# Minibinder variants against a Xenorhabdus CHAT domain-containing protein

The target is a CHAT domain-containing protein from Xenorhabdus.

Target sequence: MSWEKVFILLCSSDGHIYSAADAARRRYRVRPSRCYASLGMTNFLPLNSNPPPFRHCDLNSKLLIFAHGTVNNTIYIDGEGEFNGRQLAELLISCGLKNIGLVSIKACRSGLGNLLTTFVHNFRNRARIGWAIGYKGDIISIPWSQKHIYMSPLDVCTRILNYKMPDSYRITIVEGNTRVVHPDSRRYSHFTGVNLIDFDDD

Starting binder: GKLERIKALFKEYGQTELFEEAKDVFEDFLEIKKEAEEIGSHDSPEIQEKMEKFREKAFKVYIKFVNANDELTKKVFNVIDQ

Co-folded model of the target and the binder:
Amino acid sequence: MSWEKVFILLCSSDGHIYSAADAARRRYRVRPSRCYASLGMTNFLPLNSNPPPFRHCDLNSKLLIFAHGTVNNTIYIDGEGEFNGRQLAELLISCGLKNIGLVSIKACRSGLGNLLTTFVHNFRNRARIGWAIGYKGDIISIPWSQKHIYMSPLDVCTRILNYKMPDSYRITIVEGNTRVVHPDSRRYSHFTGVNLIDFDDD
Amino acid sequence: GKLERIKALFKEYGQTELFEEAKDVFEDFLEIKKEAEEIGSHDSPEIQEKMEKFREKAFKVYIKFVNANDELTKKVFNVIDQ
């Protein structure tokens, strides 16, 4: 049970961030036409491409955004600067996004503060979004893993103990402006803070 | 168990001091887990604040770990996933 389409937006040329995005691209066999970067990079098309990058996203699609988080409840996008939740939603809409099932913002601390709530709110009636996910702490890519794209120190601790922690320690999940029912969406509807490591897509 | 196997890997790669740093962080997590269980809530502001401090301390050690040696990192993560 997985999302029908996976799209990737890579916002940083930092080696760790690039490696994570590239690992996701390989793991999910994401088509070249669905891999974008704020600045063009190997395996990633420029975000200002024609036709618009996210024109084919639907409510069964997942978008993975790889970026550095900041202490200001923003993400940093190479070539553009810091984006708050409103600016990020507007950017995606300007890139053709009309529908999306899940946006996962794979940036350190993206689940803290108001980034996610501001993000989903600013879709308004211009686009539909089911869910947004962000991280409460720092995360590091593990590009050699077939199972995990990122693991935090908390993930390491819990796996050493074979212990399932509440997702509220690790991630924040915000329901968007459209109810999305996905094969795994039972996990979203019962708990904020779904454990993304248990999904094949993350 | 897994922690003893991980310790042996760190020793094999000459990283015993780094393992002791990682163990200290792991023990901090165990204390927070125990406190949350005694309170009966993982979501209390007190526990969440301790988790924030844990995440900050743990990240510094984690960066050292992933940058120390690629083969060590791969082998340790293999143990973690078992």

Every structure and effect described here comes from computational prediction, not measurement.

## K74→I and I80→K

With K74→I and I80→K in binder helix 4, computed binding goes down sharply from the starting design, which remains the incumbent. Originally, K74 lies against target W144, and I80 against target V156 and R159. The variant cannot be placed reliably, so its contacts are unknown. A lysine at position 80 may be unwelcome between a valine and an arginine, but either edit could contribute.

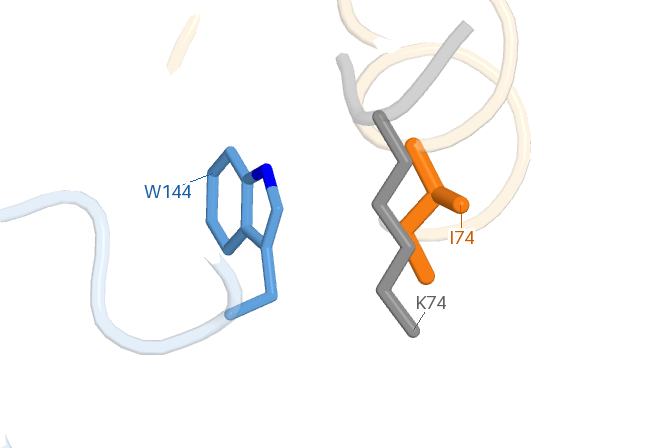
K74→I near target W144, with the variant overlaid on the earlier pose, the old side chain gray, the new one orange and the target blue. Here and below, any dashes link polar atoms that lie close in one sampled model; the discussion ignores those that don't recur across predictions.

## Q48→R

Predicted affinity is essentially unchanged by Q48→R in helix 3, and the edit is not kept. The glutamine only grazes target K136, S168 and Y169, and arginine finds no lasting partner, suggesting a peripheral position. Elsewhere, binder H42 gains a hydrogen bond to target Y163, while binder D43 loses its bond to target S168.

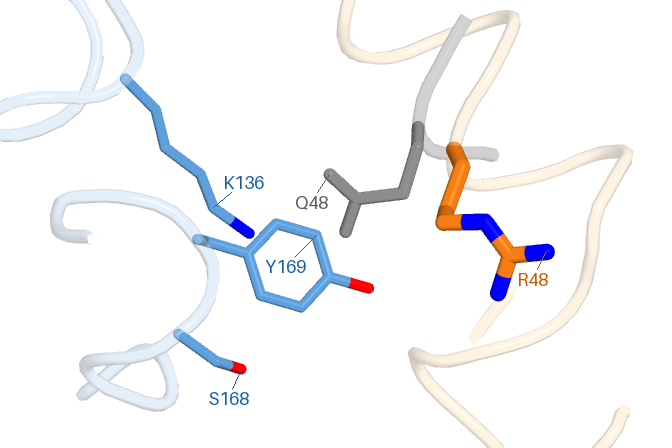
Q48→R with target K136, S168 and Y169.

## A58→L

A58→L, also in helix 3, is predicted to destabilize the complex, so alanine stays. Alanine rests on target P153, whereas leucine reaches L154 and C157 as well. However, binder K2 and F26 lose contact with target I160, and K2 loses its hydrogen bond to the target R159 backbone. The added bulk may disturb how the neighboring helices sit.

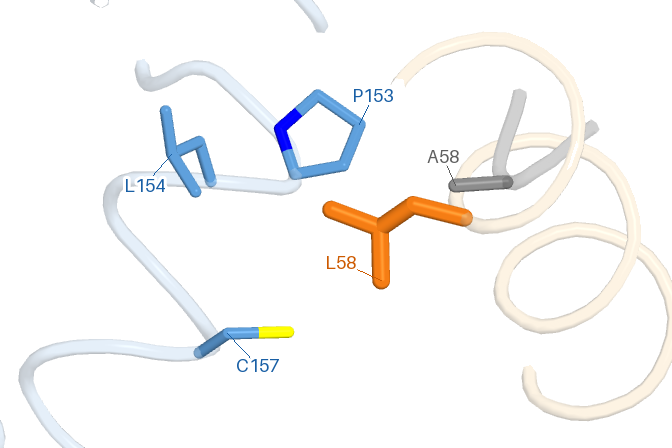
A58→L beside target P153, L154 and C157.

## F29→I and F77→N

The design pairing F29→I in helix 2 with F77→N in helix 4 scores below the incumbent and is dropped. F29 normally covers target L154, C157, L161 and M165, while F77 meets target I142, W144 and M151. No dependable pose emerges for the variant. Shrinking one side chain and making the other polar probably costs hydrophobic packing, though their shares cannot be separated.

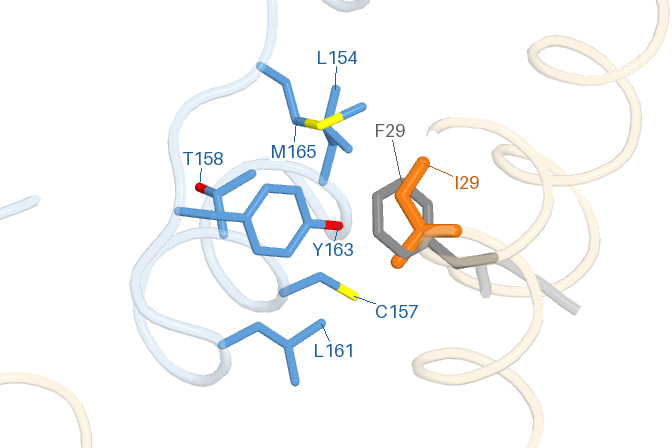
F29→I among target L154, C157, T158, L161, Y163 and M165.

## I47→V

Computed binding holds steady with I47→V in helix 3, and the incumbent stands. Isoleucine leans on target Y169, which the shorter valine scarcely reaches. This particular contact appears to contribute little.

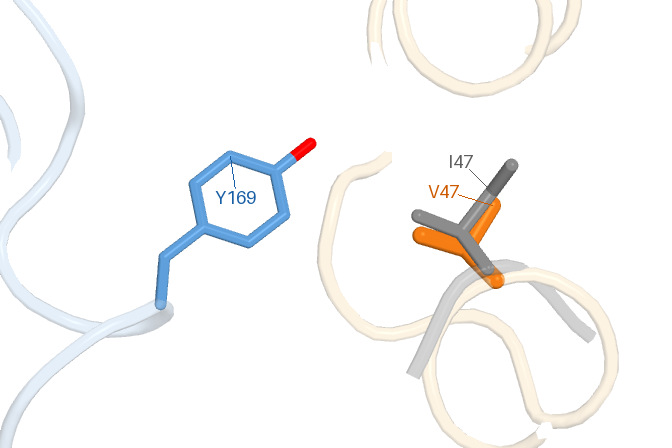
I47→V next to target Y169.

## A58→M

Predicted affinity is lower with A58→M, and alanine is again retained. The modelled placement is too uncertain to show what becomes of the contact with target P153. Since flexible methionine and branched leucine both lose ground, space here seems limited.

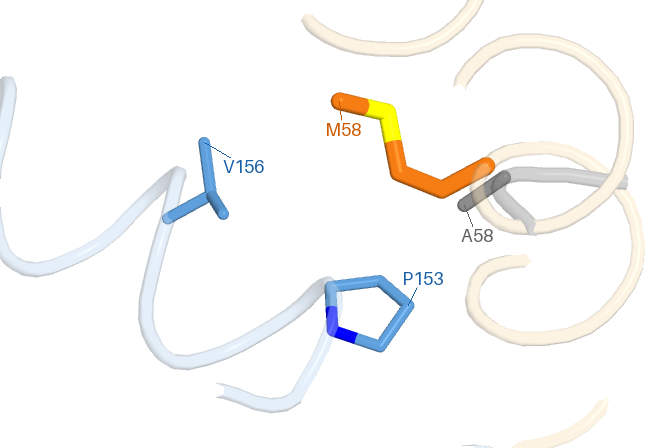
A58→M with target P153 and V156.

## D81→T

D81→T, near the end of helix 4, scores level with the incumbent and is set aside. Aspartate forms a hydrogen bond to target H148, while threonine simply rests against that residue. The bond may be worth little, or the packing may compensate for it.

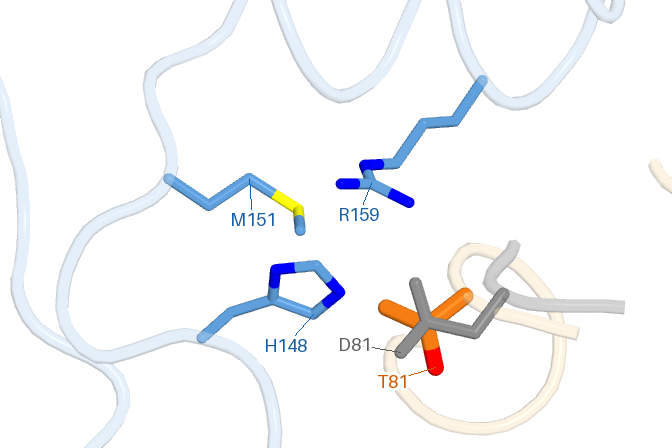
D81→T near target H148, M151 and R159.

## K33→A and I80→K

When K33→A in helix 2 accompanies I80→K, predicted affinity decreases, and neither edit is kept. In the incumbent, K33 lies along target Y163 and I80 meets target V156 and R159; the variant has no trustworthy pose. Both designs containing K80 lose ground, which casts suspicion on it, although trimming K33 could also cost packing.

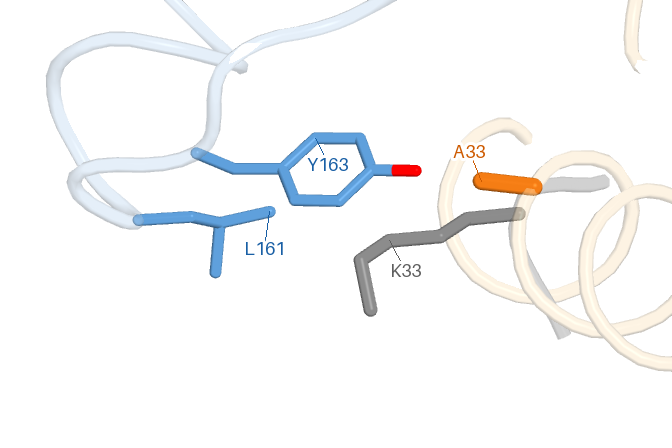
K33→A near target L161 and Y163, with the variant overlaid on the earlier pose.

## H42→F and I80→D

Together, H42→F in a binder loop and I80→D are predicted to destabilize the complex severely, leaving the incumbent in place. H42 touches target P166 and Y169 and hydrogen-bonds to the latter, which a phenylalanine side chain cannot do. Aspartate at position 80 might pair with target R159, but it also brings charge beside nonpolar V156. Without a reliable pose or separate edits, the cause remains open.

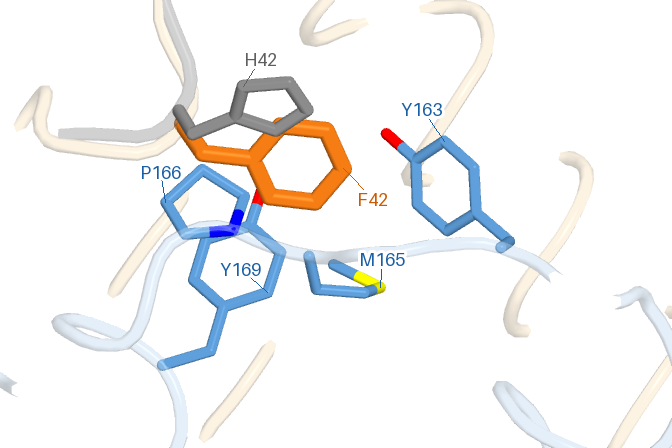
H42→F near target Y163, M165, P166 and Y169, with the variant superimposed on the earlier pose.

## E37→M and R55→Q

E37→M in helix 2 and R55→Q in helix 3 leave predicted affinity about where it is and are not adopted. E37 only brushes target Y163, and methionine makes no persistent contact. At position 55, a hydrogen bond to the target Y169 backbone gives way to packing against target L154, which binder M51 no longer touches. These exchanges may roughly cancel.

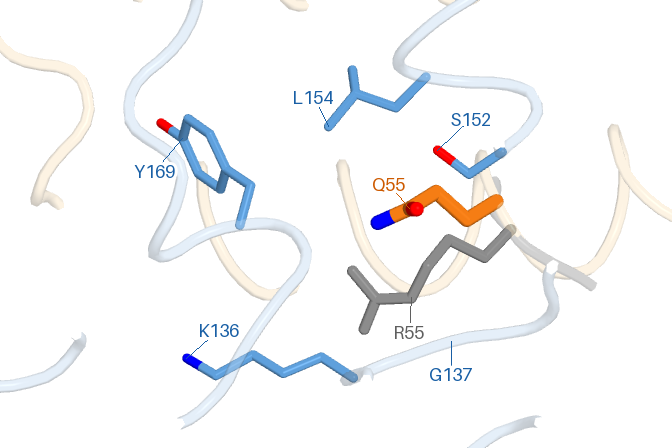
R55→Q with target K136, G137, S152, L154 and Y169.

## Q48→N and R55→L

The design with Q48→N and R55→L scores about even with the incumbent, which stays. Asparagine loses the glutamine's already faint contact with the target. Leucine gives up the bond to the target Y169 backbone and merely skims L154. Binder I47, M51 and F54 also shed some packing, so the contacts do not readily explain the tie.

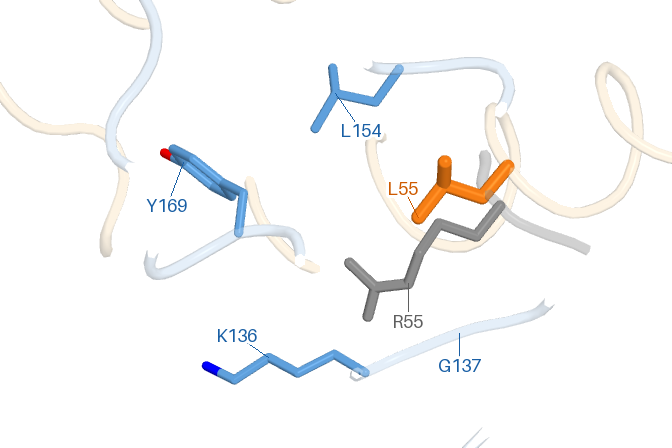
R55→L with target K136, G137, L154 and Y169.

## R55→E

Reversing the charge with R55→E makes no real difference to computed binding, and arginine is retained. Glutamate loses the bond to the target Y169 backbone and sits at the fringe of target G137 and D138. With neutral, hydrophobic and acidic replacements all tolerated, the arginine looks dispensable in this pose.

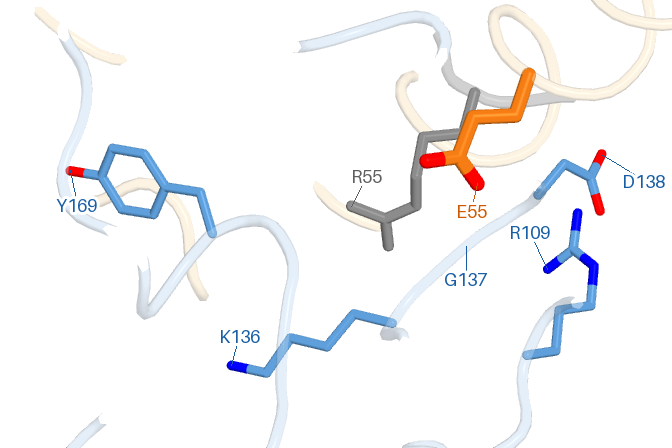
R55→E among target R109, K136, G137, D138 and Y169.

## K33→L and D81→L

Predicted affinity hardly moves with K33→L and D81→L, so neither is carried forward. L33 keeps the contact with target Y163 and adds M165. L81 trades the hydrogen bond to target H148 for packing against M151 and R159. Leucine suits these largely nonpolar contacts, yet the pair brings no evident net benefit.

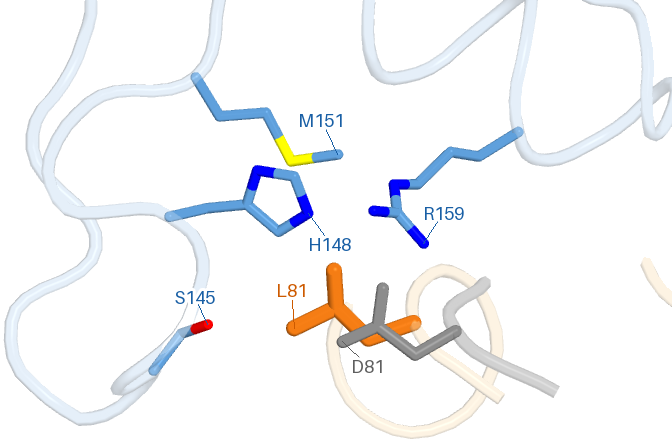
D81→L near target S145, H148, M151 and R159.

## K33→Y

Computed binding goes up substantially with K33→Y, and this design becomes the incumbent. Where lysine lies on target Y163, tyrosine meets P166 and Y169, and the binder shifts its pose. Binder L3 and F10 gain contacts with target L161 and I160, respectively. Binder K2 lets go of target R159 and I160, and binder F26 leaves target C157. An aromatic ring is a natural partner for proline and tyrosine, but the gain may owe as much to the wider rearrangement.

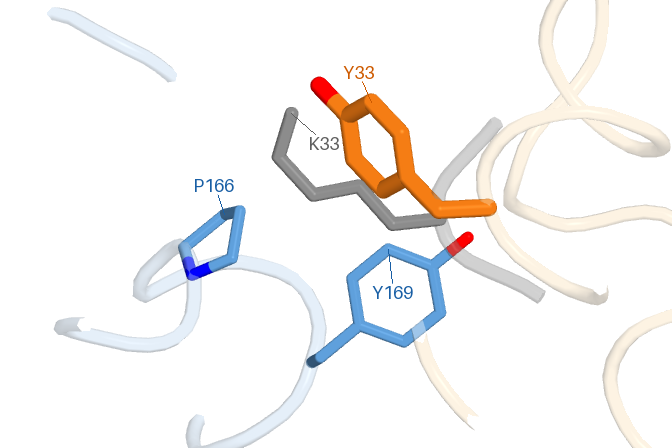
K33→Y with target P166 and Y169, with the old binder overlaid on the new pose.

## Y33→K and F54→L

With Y33→K and, in helix 3, F54→L, predicted affinity increases further, and both edits are kept. The restored lysine stays against target P166 and Y169 instead of returning to Y163, and L54 touches target L154 just as phenylalanine does. Binder A58 and Y62 pick up target P153 and I142, respectively, while binder H42 gains target S168 and loses its hydrogen bond to Y169.

The new placement of position 33 therefore does not require tyrosine. The smaller residue at position 54 may let the binder settle more comfortably over the target helix, although Y33 and L54 together remain untested.

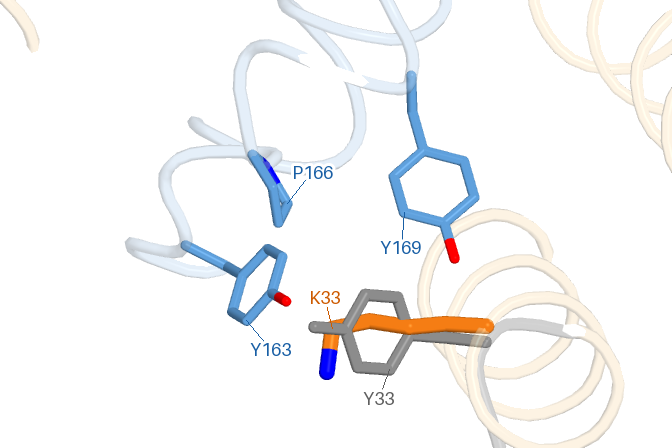
Y33→K with target Y163, P166 and Y169.

## The final design and what the target wants

The best design overall is the last one: GKLERIKALFKEYGQTELFEEAKDVFEDFLEIKKEAEEIGSHDSPEIQEKMEKLREKAFKVYIKFVNANDELTKKVFNVIDQ

Its predicted affinity is far higher than that of the start, and its interface is modelled with confidence. Because position 33 is lysine again, F54→L alone accounts for that difference.

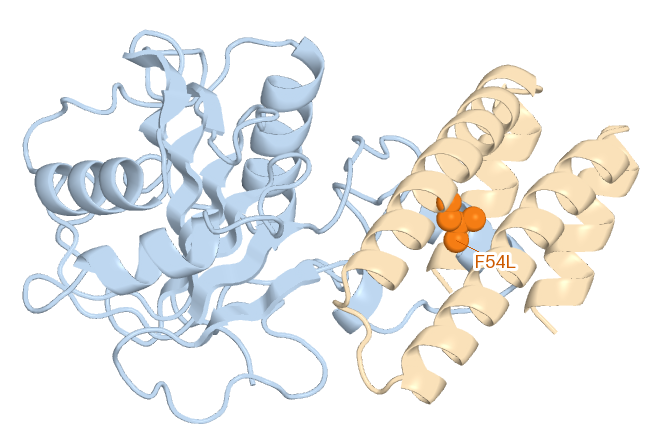
The whole final complex, with the target pale blue, the binder pale orange and the side chain changed by F54→L as orange spheres.

The predictions favor a broad hydrophobic face over target P153 to L161, supplied by binder L3, I6, F10, F19, F26, L54, A58 and F65. On one side, binder F59, Y62 and F77 bring aromatic rings to the target patch formed by I140, I142 and W144. On the other, binder F29, K33 and H42 cover the region around target P166 and Y169.

Along the binder, they favor leucine over phenylalanine at position 54 when 33 is lysine, and tyrosine at 33 when 54 is phenylalanine. They also support keeping aromatics at 29 and 77, histidine at 42 and a hydrophobic residue at 80, though that evidence comes only from paired edits. Positions 37, 47, 48, 55 and 81 tolerate the replacements tried in the starting design, without gain. What the predictions disfavor is bulk at position 58 and, less certainly, a charge of either sign at position 80.